Target, a TrfB transcriptional repressor domain-containing protein from Acinetobacter: MAGKSIYPNAITSEQWDDLLPCLDSMLDRTKTYCKEVLVNGKSVAEVAKKYDLQRQVVNKSVSKVYAIFSKKNAGKKDWVKLTIFVPKNVAQEILEIEKREHQSIGLNKSM

Starting antibody Fv: VH: QVQLVQSGAEVKKPGASVKVSCKASGYTFTDYEMHWVRQAPGQGLEWMGYIFQGLGIAKYNEKFKGKATMTSDTSASTAYMELSSLRSDDTAVYYCARTTDTSRSLLYWGQGTTVTVSS VL: DIVMTQSPSTLSASVGDRVTITCKASQSIDDGLAWYQQKPGKAPKLLISDADSLQSGVPSRFSGSGSGTEFTLTISSLQPDDFATYFCQQVQKYPFTFGQGTKLEIK

A model of the two together, with the target as the first chain:
Amino acid sequence: MAGKSIYPNAITSEQWDDLLPCLDSMLDRTKTYCKEVLVNGKSVAEVAKKYDLQRQVVNKSVSKVYAIFSKKNAGKKDWVKLTIFVPKNVAQEILEIEKREHQSIGLNKSM
Amino acid sequence: QVQLVQSGAEVKKPGASVKVSCKASGYTFTDYEMHWVRQAPGQGLEWMGYIFQGLGIAKYNEKFKGKATMTSDTSASTAYMELSSLRSDDTAVYYCARTTDTSRSLLYWGQGTTVTVSS
Amino acid sequence: DIVMTQSPSTLSASVGDRVTITCKASQSIDDGLAWYQQKPGKAPKLLISDADSLQSGVPSRFSGSGSGTEFTLTISSLQPDDFATYFCQQVQKYPFTFGQGTKLEIK
């Protein structure tokens, strides 16, 4: 239990794809091995050995990615992604509901 | 142990093309970005772009889109840069360079390839 | 594009002097800065990554500092081998631009 990866399988493949635009400042090799840990469930030890890195370096990178992920998804427990066909006027209503729900995430703390 | 060995100097006329090679050894070619940097005579350094074969990614400095094409041959651990429609202001030394393990700082450099474009 | 401005453009100094070269970014690059040394006819050599991380095999008289928009390279006691041109590069946001260089000459 102790010493295992803090984040194995913590991020789905779909969530990873949505996260990528937030990671542009990172080396492509760093993104590659962070994905192996967070999405594919590889241990930090396996990944560190494969890329000839210290475990601490891999842990630091994985932790940074997970912090970005957590911040992006703050307050979005039980959110789902929809793909639907609707009339244009209905689409505008749906987008307005979505906008309102995004804005409300910070306000829930006040009550 | 890491080495980047570039192809030899080239003299070209305006309008021609040139393809510079960069053969890598001492590391797993597909695990690292390969960057290209140029230096005109007596001038500073200009970042041109990079290729990362592990994910099939190429990223160009917008200034060189349409001028430069970066490719690679993974089986030969060799990166290439082709310059088209050469002009006299393309005269420069062209370097390939590999990043460090953890940052986009450029740790290993080829010896440079001088491309001279003259009429 | 993020403009990297080095100062001074040329610096004359004597062996044993302490010298400082400054690099300013037109917008924040956090710590995404590298310093290079280049001698005539040679490829650049990486001295410092991540603004302040000294590369293995680089003498400890070299140091880097700064974050955000202003960075310095310091050589605490110049040696004859240190007379060269120095470049900074930001590696935070595409395109990864270099400063124009600082030529360090013997006085």
């Amino acid at each position: 239990m102790a010493g295992k990866s803090i984040y194995p399988n913590a991020i789905t493949s779909e969530q990873w794809d949505d996260l990528l635009p937030c990671l542009d400042s990172m080396l492509d090799r760093t993104k590659t091995y962070c994905k192996e840990v967070l999405v594919n469930g590889k241990s930090v030890a396996e990944v560190a050995k494969k890329y000839d890195l210290q475990r601490q370096v891999v842990n630091k990178s994985v932790s940074k990615v997970y912090a970005i992920f957590s911040k992006k998804n703050a307050g979005k427990k039980d959110w789902v992604k929809l793909t639907i066909f609707v009339p244009k006027n209905v689409a505008q209503e749906i987008l307005e509901i979505e906008k309102r729900e995004h804005q409300s995430i910070g306000l829930n703390k006040s009550m | 142990q890491v080495q980047l060995v570039q192809s030899g100097a080239e003299v070209k006329k305006p309008g021609a093309s040139v393809k510079v090679s960069c053969k890598a050894s001492g590391y797993t070619f597909t695990d690292y970005e390969m960057h290209w940097v140029r230096q005109a005579p007596g001038q500073g350094l200009e970042w041109m772009g990079y290729i990362f074969q592990g994910l099939g990614i190429a990223k160009y400095n917008e200034k060189f889109k349409g001028k430069a094409t970066m490719t690679s041959d993974t089986s030969a651990s060799t990166a290439y840069m082709e310059l088209s429609s050469l002009r006299s202001d393309d005269t420069a030394v062209y370097y390939c360079a590999r990043t460090t393990d953890t940052s986009r700082s450029l740790l290993y450099w080829g010896q440079g390839t001088t491309v001279t474009v003259s009429s | 594009d993020i403009v990297m401005t080095q100062s001074p453009s040329t610096l004359s100094a004597s062996v044993g002097d302490r010298v400082t070269i400054t690099c300013k970014a037109s917008q924040s690059i956090d710590d995404g800065l590298a310093w290079y040394q280049q001698k005539p006819g040679k490829a650049p050599k990486l001295l410092i990554s991540d603004a302040d991380s000294l590369q293995s095999g680089v003498p400890s008289r070299f140091s880097g500092s700064g974050s955000g928009t202003e960075f310095t390279l310091t050589i605490s006691s110049l040696q004859p081998d240190d007379f060269a041109t120095y470049f900074c590069q930001q590696v935070q946001k595409y395109p990864f631009t270099f400063g124009q260089g600082t030529k360090l000459e013997i006085k």

The site comprised the target's D24–L27 loop and the neighbouring helical residues C22, D28, R29, K31 and T32. Binder residues are marked HC (heavy chain) or LC (light chain), unmarked residues are the target's, and numbering is sequential along each chain. All structures and outcomes were computed rather than measured, with each effect drawn from a comparison of predicted interfaces. Each candidate was built on and judged against the parent sequence, the best design up to that point.

Candidate 1 was HC Y50V/L55I/R104G. HC Y50 had hydrogen-bonded to D28, and HC L55 had grazed D28 and T32. HC R104, in CDR-H3, had bonded to the D24 and M26 backbone, rested on L27 and formed a salt bridge with D28. Predicted binding deteriorated sharply. No reliable pose emerged, so the loss could not be traced to one edit.

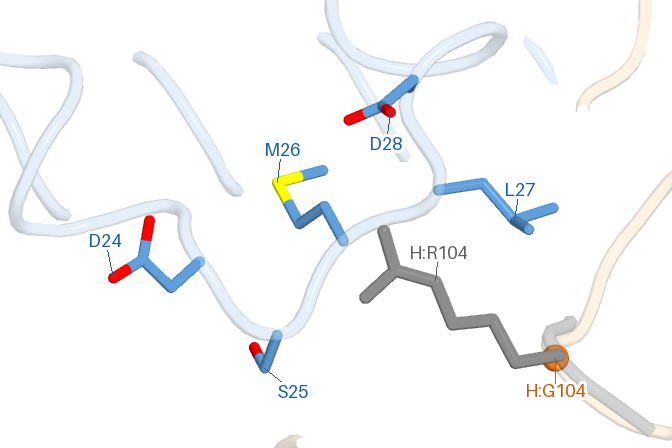
HC R104G overlaid on the parent's pose, with the old side chain gray, the new one orange and target D24–D28 blue. The close-ups each come from a single predicted structure, whose polar contacts are dashed; the description keeps to bonds found in a majority of the models.

Candidate 2, HC Y50R/F52Q/S103M, replaced the CDR-H2 rings lying against D28 and R29, plus a serine at the edge of L27. The mutant's modelled binding was greatly diminished. It could not be placed with confidence, perhaps because both aromatic surfaces were gone.

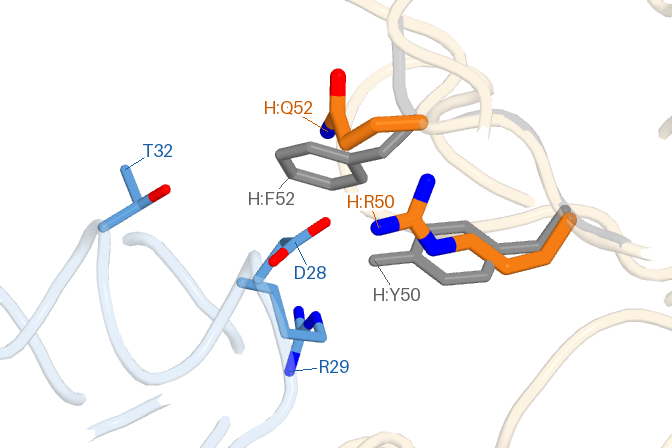
HC Y50R/F52Q overlaid on the parent's pose, beside target D28, R29 and T32.

Candidate 3 was HC R104Q, replacing the arginine that paired with D28 but also sat near the positive K31. The model expected binding to rise, and this became the parent sequence. Glutamine kept the backbone bonds and lay against S25 and L27. HC I57 gained contact with D28, LC Q92 with S25 and LC Y94 with D24, while HC contacts with R29 thinned. A neutral side chain probably satisfied the loop without repelling K31.

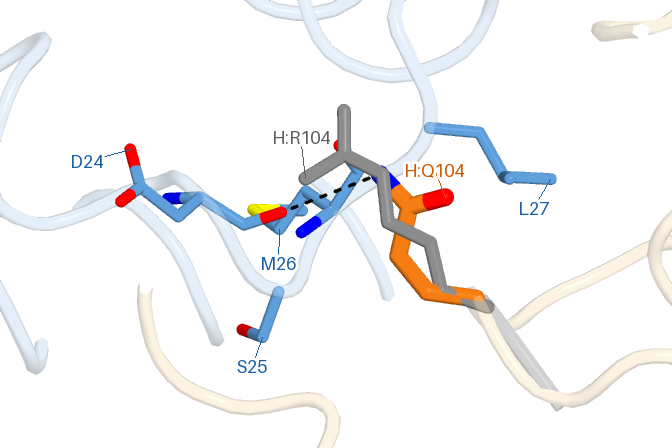
HC R104Q with target D24–L27, the old binder overlaid on the new pose.

Candidate 4, HC T99R, changed a small CDR-H3 residue resting on L27. Predicted affinity moved steeply downward. No dependable pose remained, and a long, charged side chain plausibly fitted poorly against the leucine.

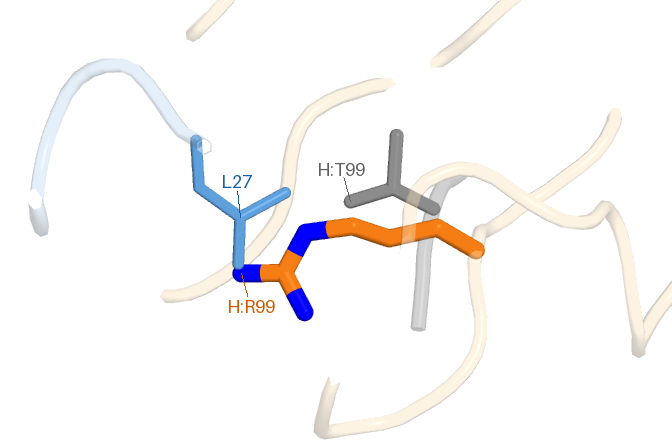
HC T99R beside target L27.

Candidate 5, LC F96Y, added a hydroxyl to a CDR-L3 ring that lay against D24. Recognition of the target was predicted to deteriorate. The tyrosine bonded to the D24 backbone while HC Q104 lost its own bond there, suggesting that the two competed for one partner.

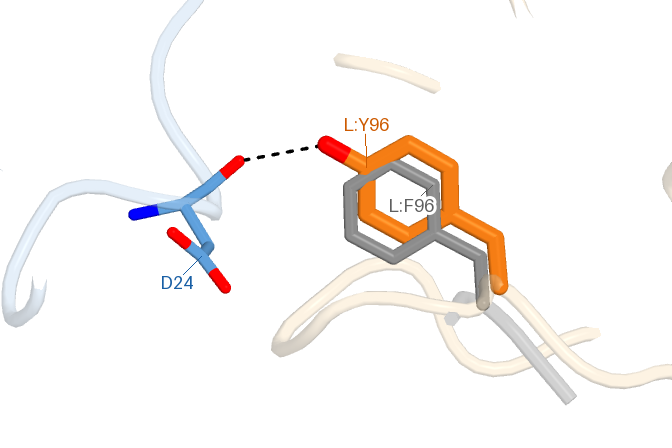
LC F96Y beside target D24.

Candidate 6 was HC F52W/D101G/Q104H. The phenylalanine had covered D28 and R29, the aspartate had skimmed L27, and the glutamine had held the loop backbone. The variant's computed affinity increased, and all three edits were carried forward. Tryptophan reached T32, and histidine kept the backbone bonds while also pressing against M26. HC D31 gained a salt bridge with R29, and LC F96 lost its packing with D24. The larger rings may have filled the interface better, though the edits were tested together.

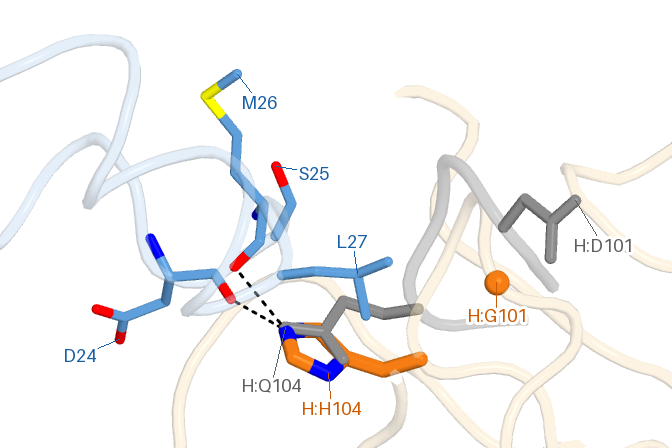
HC D101G/Q104H with target D24–L27.

Candidate 7, HC H104Q, reverted only the histidine lying along S25, M26 and L27. Modelled binding deteriorated severely. Glutamine made the same backbone bonds but lacked the packing against M26, so that fit seemed to matter in this background, which included HC W52 and HC G101.

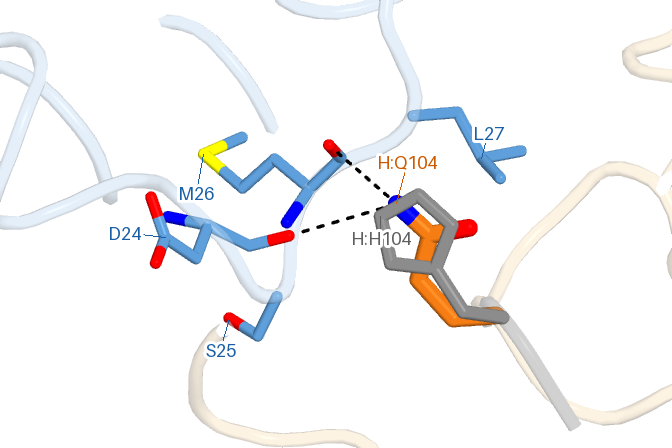
HC H104Q with target D24–L27.

Candidate 8, LC Y94F, took the hydroxyl from a residue that leaned on D24 and bonded to it through its own backbone. Predicted binding was roughly preserved, and the parent sequence stayed. Both contacts survived, as neither used the hydroxyl.

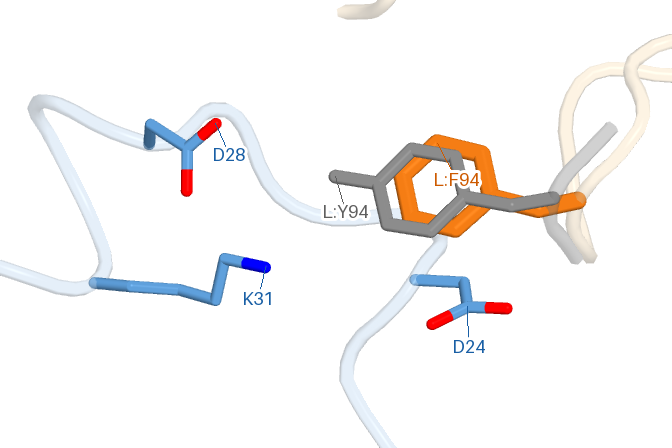
LC Y94F with target D24, D28 and K31.

Candidate 9 was HC Y50V/L55I/S103R, at residues that had bonded to D28, rested on T32 and brushed L27, respectively. The model expected binding to fall a long way. With no trustworthy pose, loss of the tyrosine's hold on D28 was only a plausible cause.

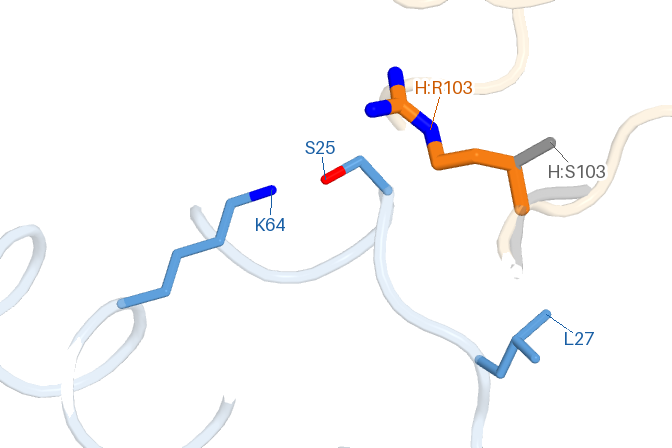
HC S103R with target S25, L27 and K64.

Candidate 10 was LC V91T/Q92Y/Y94T, in CDR-L3. The valine had grazed S25, the glutamine had paired with S25 backbone to backbone, and the tyrosine had engaged D24. Computed affinity moved downward. Those contacts persisted and LC T94 added a hydrogen bond to D24, so the contacts did not explain the decline.

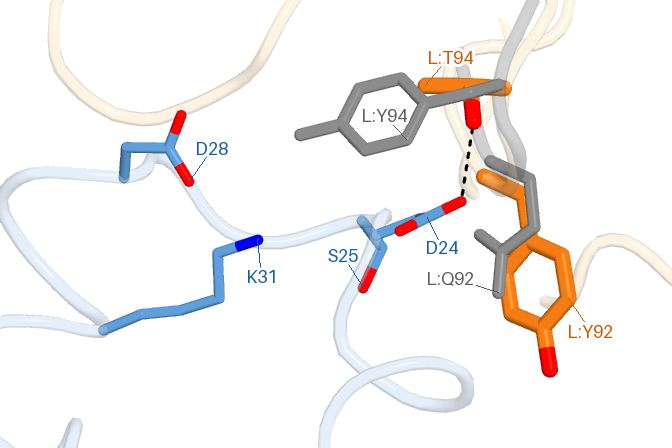
LC Q92Y/Y94T with target D24, S25, D28 and K31.

Candidate 11, HC Y50F, removed just the hydroxyl that bonded to D28. Recognition was expected to worsen. The ring still lay against D28, which pointed to the missing hydrogen bond: a carboxylate in an interface generally needs donors to replace the water it gives up.

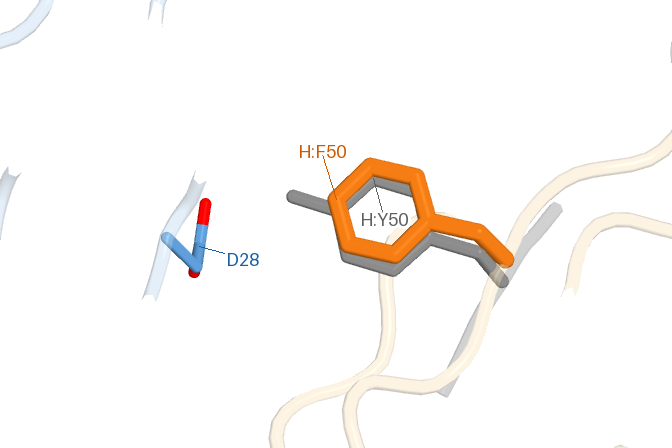
HC Y50F beside target D28.

Candidate 12, HC Y50I/K59L/S103Y, changed the same tyrosine and residues in marginal contact with D28 and L27. The variant's predicted affinity decreased greatly. Its pose was uncertain, but isoleucine could offer D28 neither a ring nor a donor, which may have contributed.

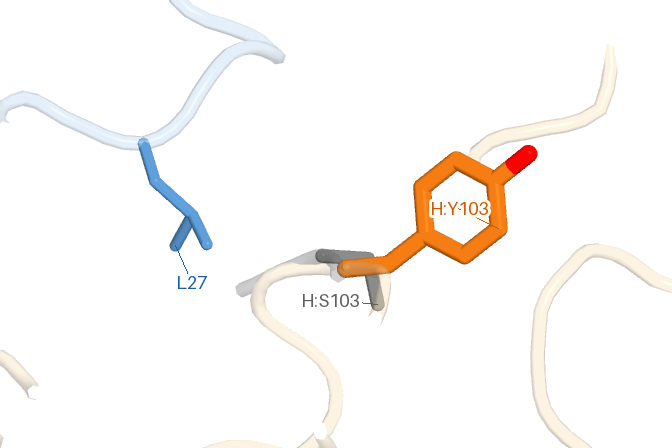
HC S103Y overlaid on the parent's pose, beside target L27.

Candidate 13 combined HC D31Y/Y50W/S103N with LC Y94R. The old residues had supplied the salt bridge to R29, a bond to D28, a faint touch on L27 and contact with D24. Computed binding deteriorated drastically. No convincing pose was found, and with so many contacts altered the cause stayed unresolved.

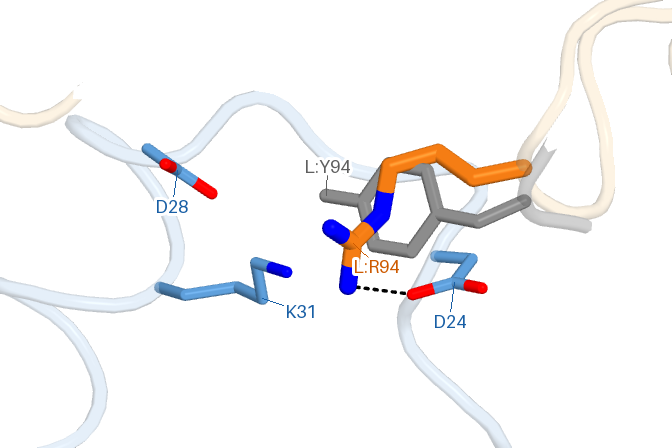
LC Y94R with target D24, D28 and K31.

Candidate 14 combined HC E33N/G101D/H104Q with LC Q92K. HC E33, in CDR-H1, had touched L27 and bonded to the D28 backbone, with its negative charge close to that of D28. HC G101 had skimmed L27, HC H104 had lined the loop, and LC Q92 had bonded to the S25 backbone. The mutant's predicted binding was enhanced, and it became the parent sequence.

HC N33 bonded to both the backbone and side chain of D28, and HC Q104 to the backbone of S25 and M26. HC D101 and LC K92 made only glancing contact. LC F96 regained D24, while HC W52 lost its packing with T32 and HC T99 with L27. Trading a repelling charge for a donor at D28 was a likely benefit, though no candidate isolated it. HC H104Q had been costly alone, so its companions apparently offset that cost or changed how the loop sat.

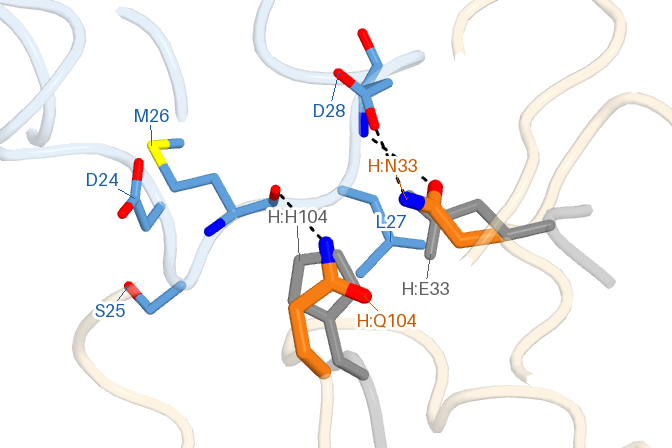
HC E33N/H104Q with target D24–D28.

Candidate 15, HC A58T, altered a CDR-H2 residue with no lasting target contact. The model expected binding to hold about level, and the edit was not kept. Threonine likewise made no steady contact, which probably explained the indifference.

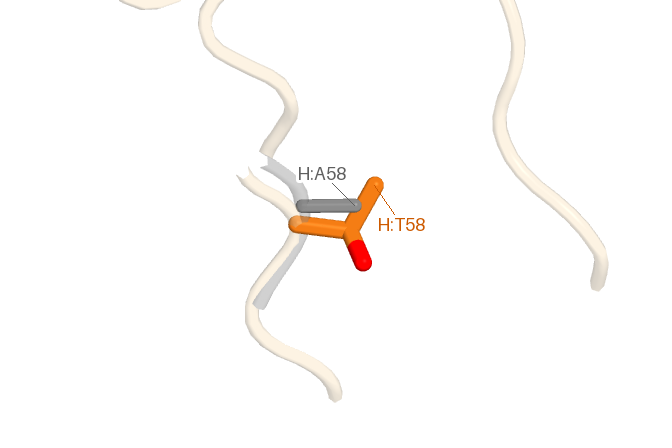
HC A58T, with no target residue near enough to draw.

Candidate 16 was HC Y50F, now with the tyrosine sharing D28 with HC N33. Modelled affinity moved downward. The phenylalanine hardly reached D28, although HC N33 settled against that residue and HC Y32 against L27. The asparagine apparently could not stand in for the hydroxyl.

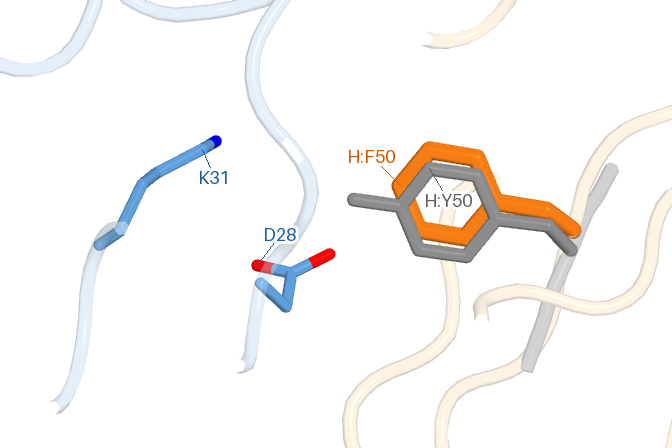
HC Y50F with target D28 and K31.

The best design overall was candidate 14: VH: QVQLVQSGAEVKKPGASVKVSCKASGYTFTDYNMHWVRQAPGQGLEWMGYIWQGLGIAKYNEKFKGKATMTSDTSASTAYMELSSLRSDDTAVYYCARTTDTSQSLLYWGQGTTVTVSS VL: DIVMTQSPSTLSASVGDRVTITCKASQSIDDGLAWYQQKPGKAPKLLISDADSLQSGVPSRFSGSGSGTEFTLTISSLQPDDFATYFCQQVKKYPFTFGQGTKLEIK

It differed from the start by HC E33N/F52W/R104Q and LC Q92K, with HC 101 back at its original aspartate. Its predicted binding was far better than that of the starting design, and its interface was modelled with moderate confidence.

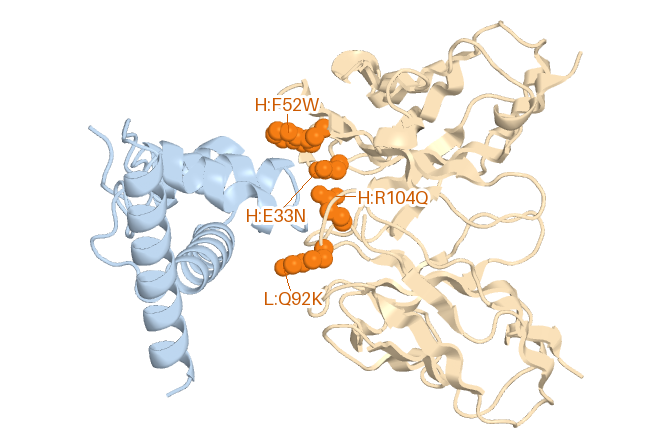
The whole final complex, with the target pale blue, the binder pale orange and side chains that differ from the start as orange spheres.

Overall, the predictions favored surrounding D28 with neutral donors and packing surfaces: tyrosine at HC 50, asparagine at HC 33, tryptophan at HC 52 and isoleucine at HC 57, with aspartate at HC 31 pairing with R29. The tyrosine had the firmest support, whereas the asparagine and tryptophan arrived alongside other edits. Along the D24–L27 loop, they favored a neutral backbone partner at HC 104, either histidine, which was better alongside HC G101, or glutamine, which served alongside HC D101. Against D24 they favored phenylalanine at LC 96 and either tyrosine or phenylalanine at LC 94. They disfavored replacing HC Y50, placing arginine at HC 99 or HC 104, and adding a hydroxyl at LC 96. More tentatively, they argued against putting like charges next to D28 or K31.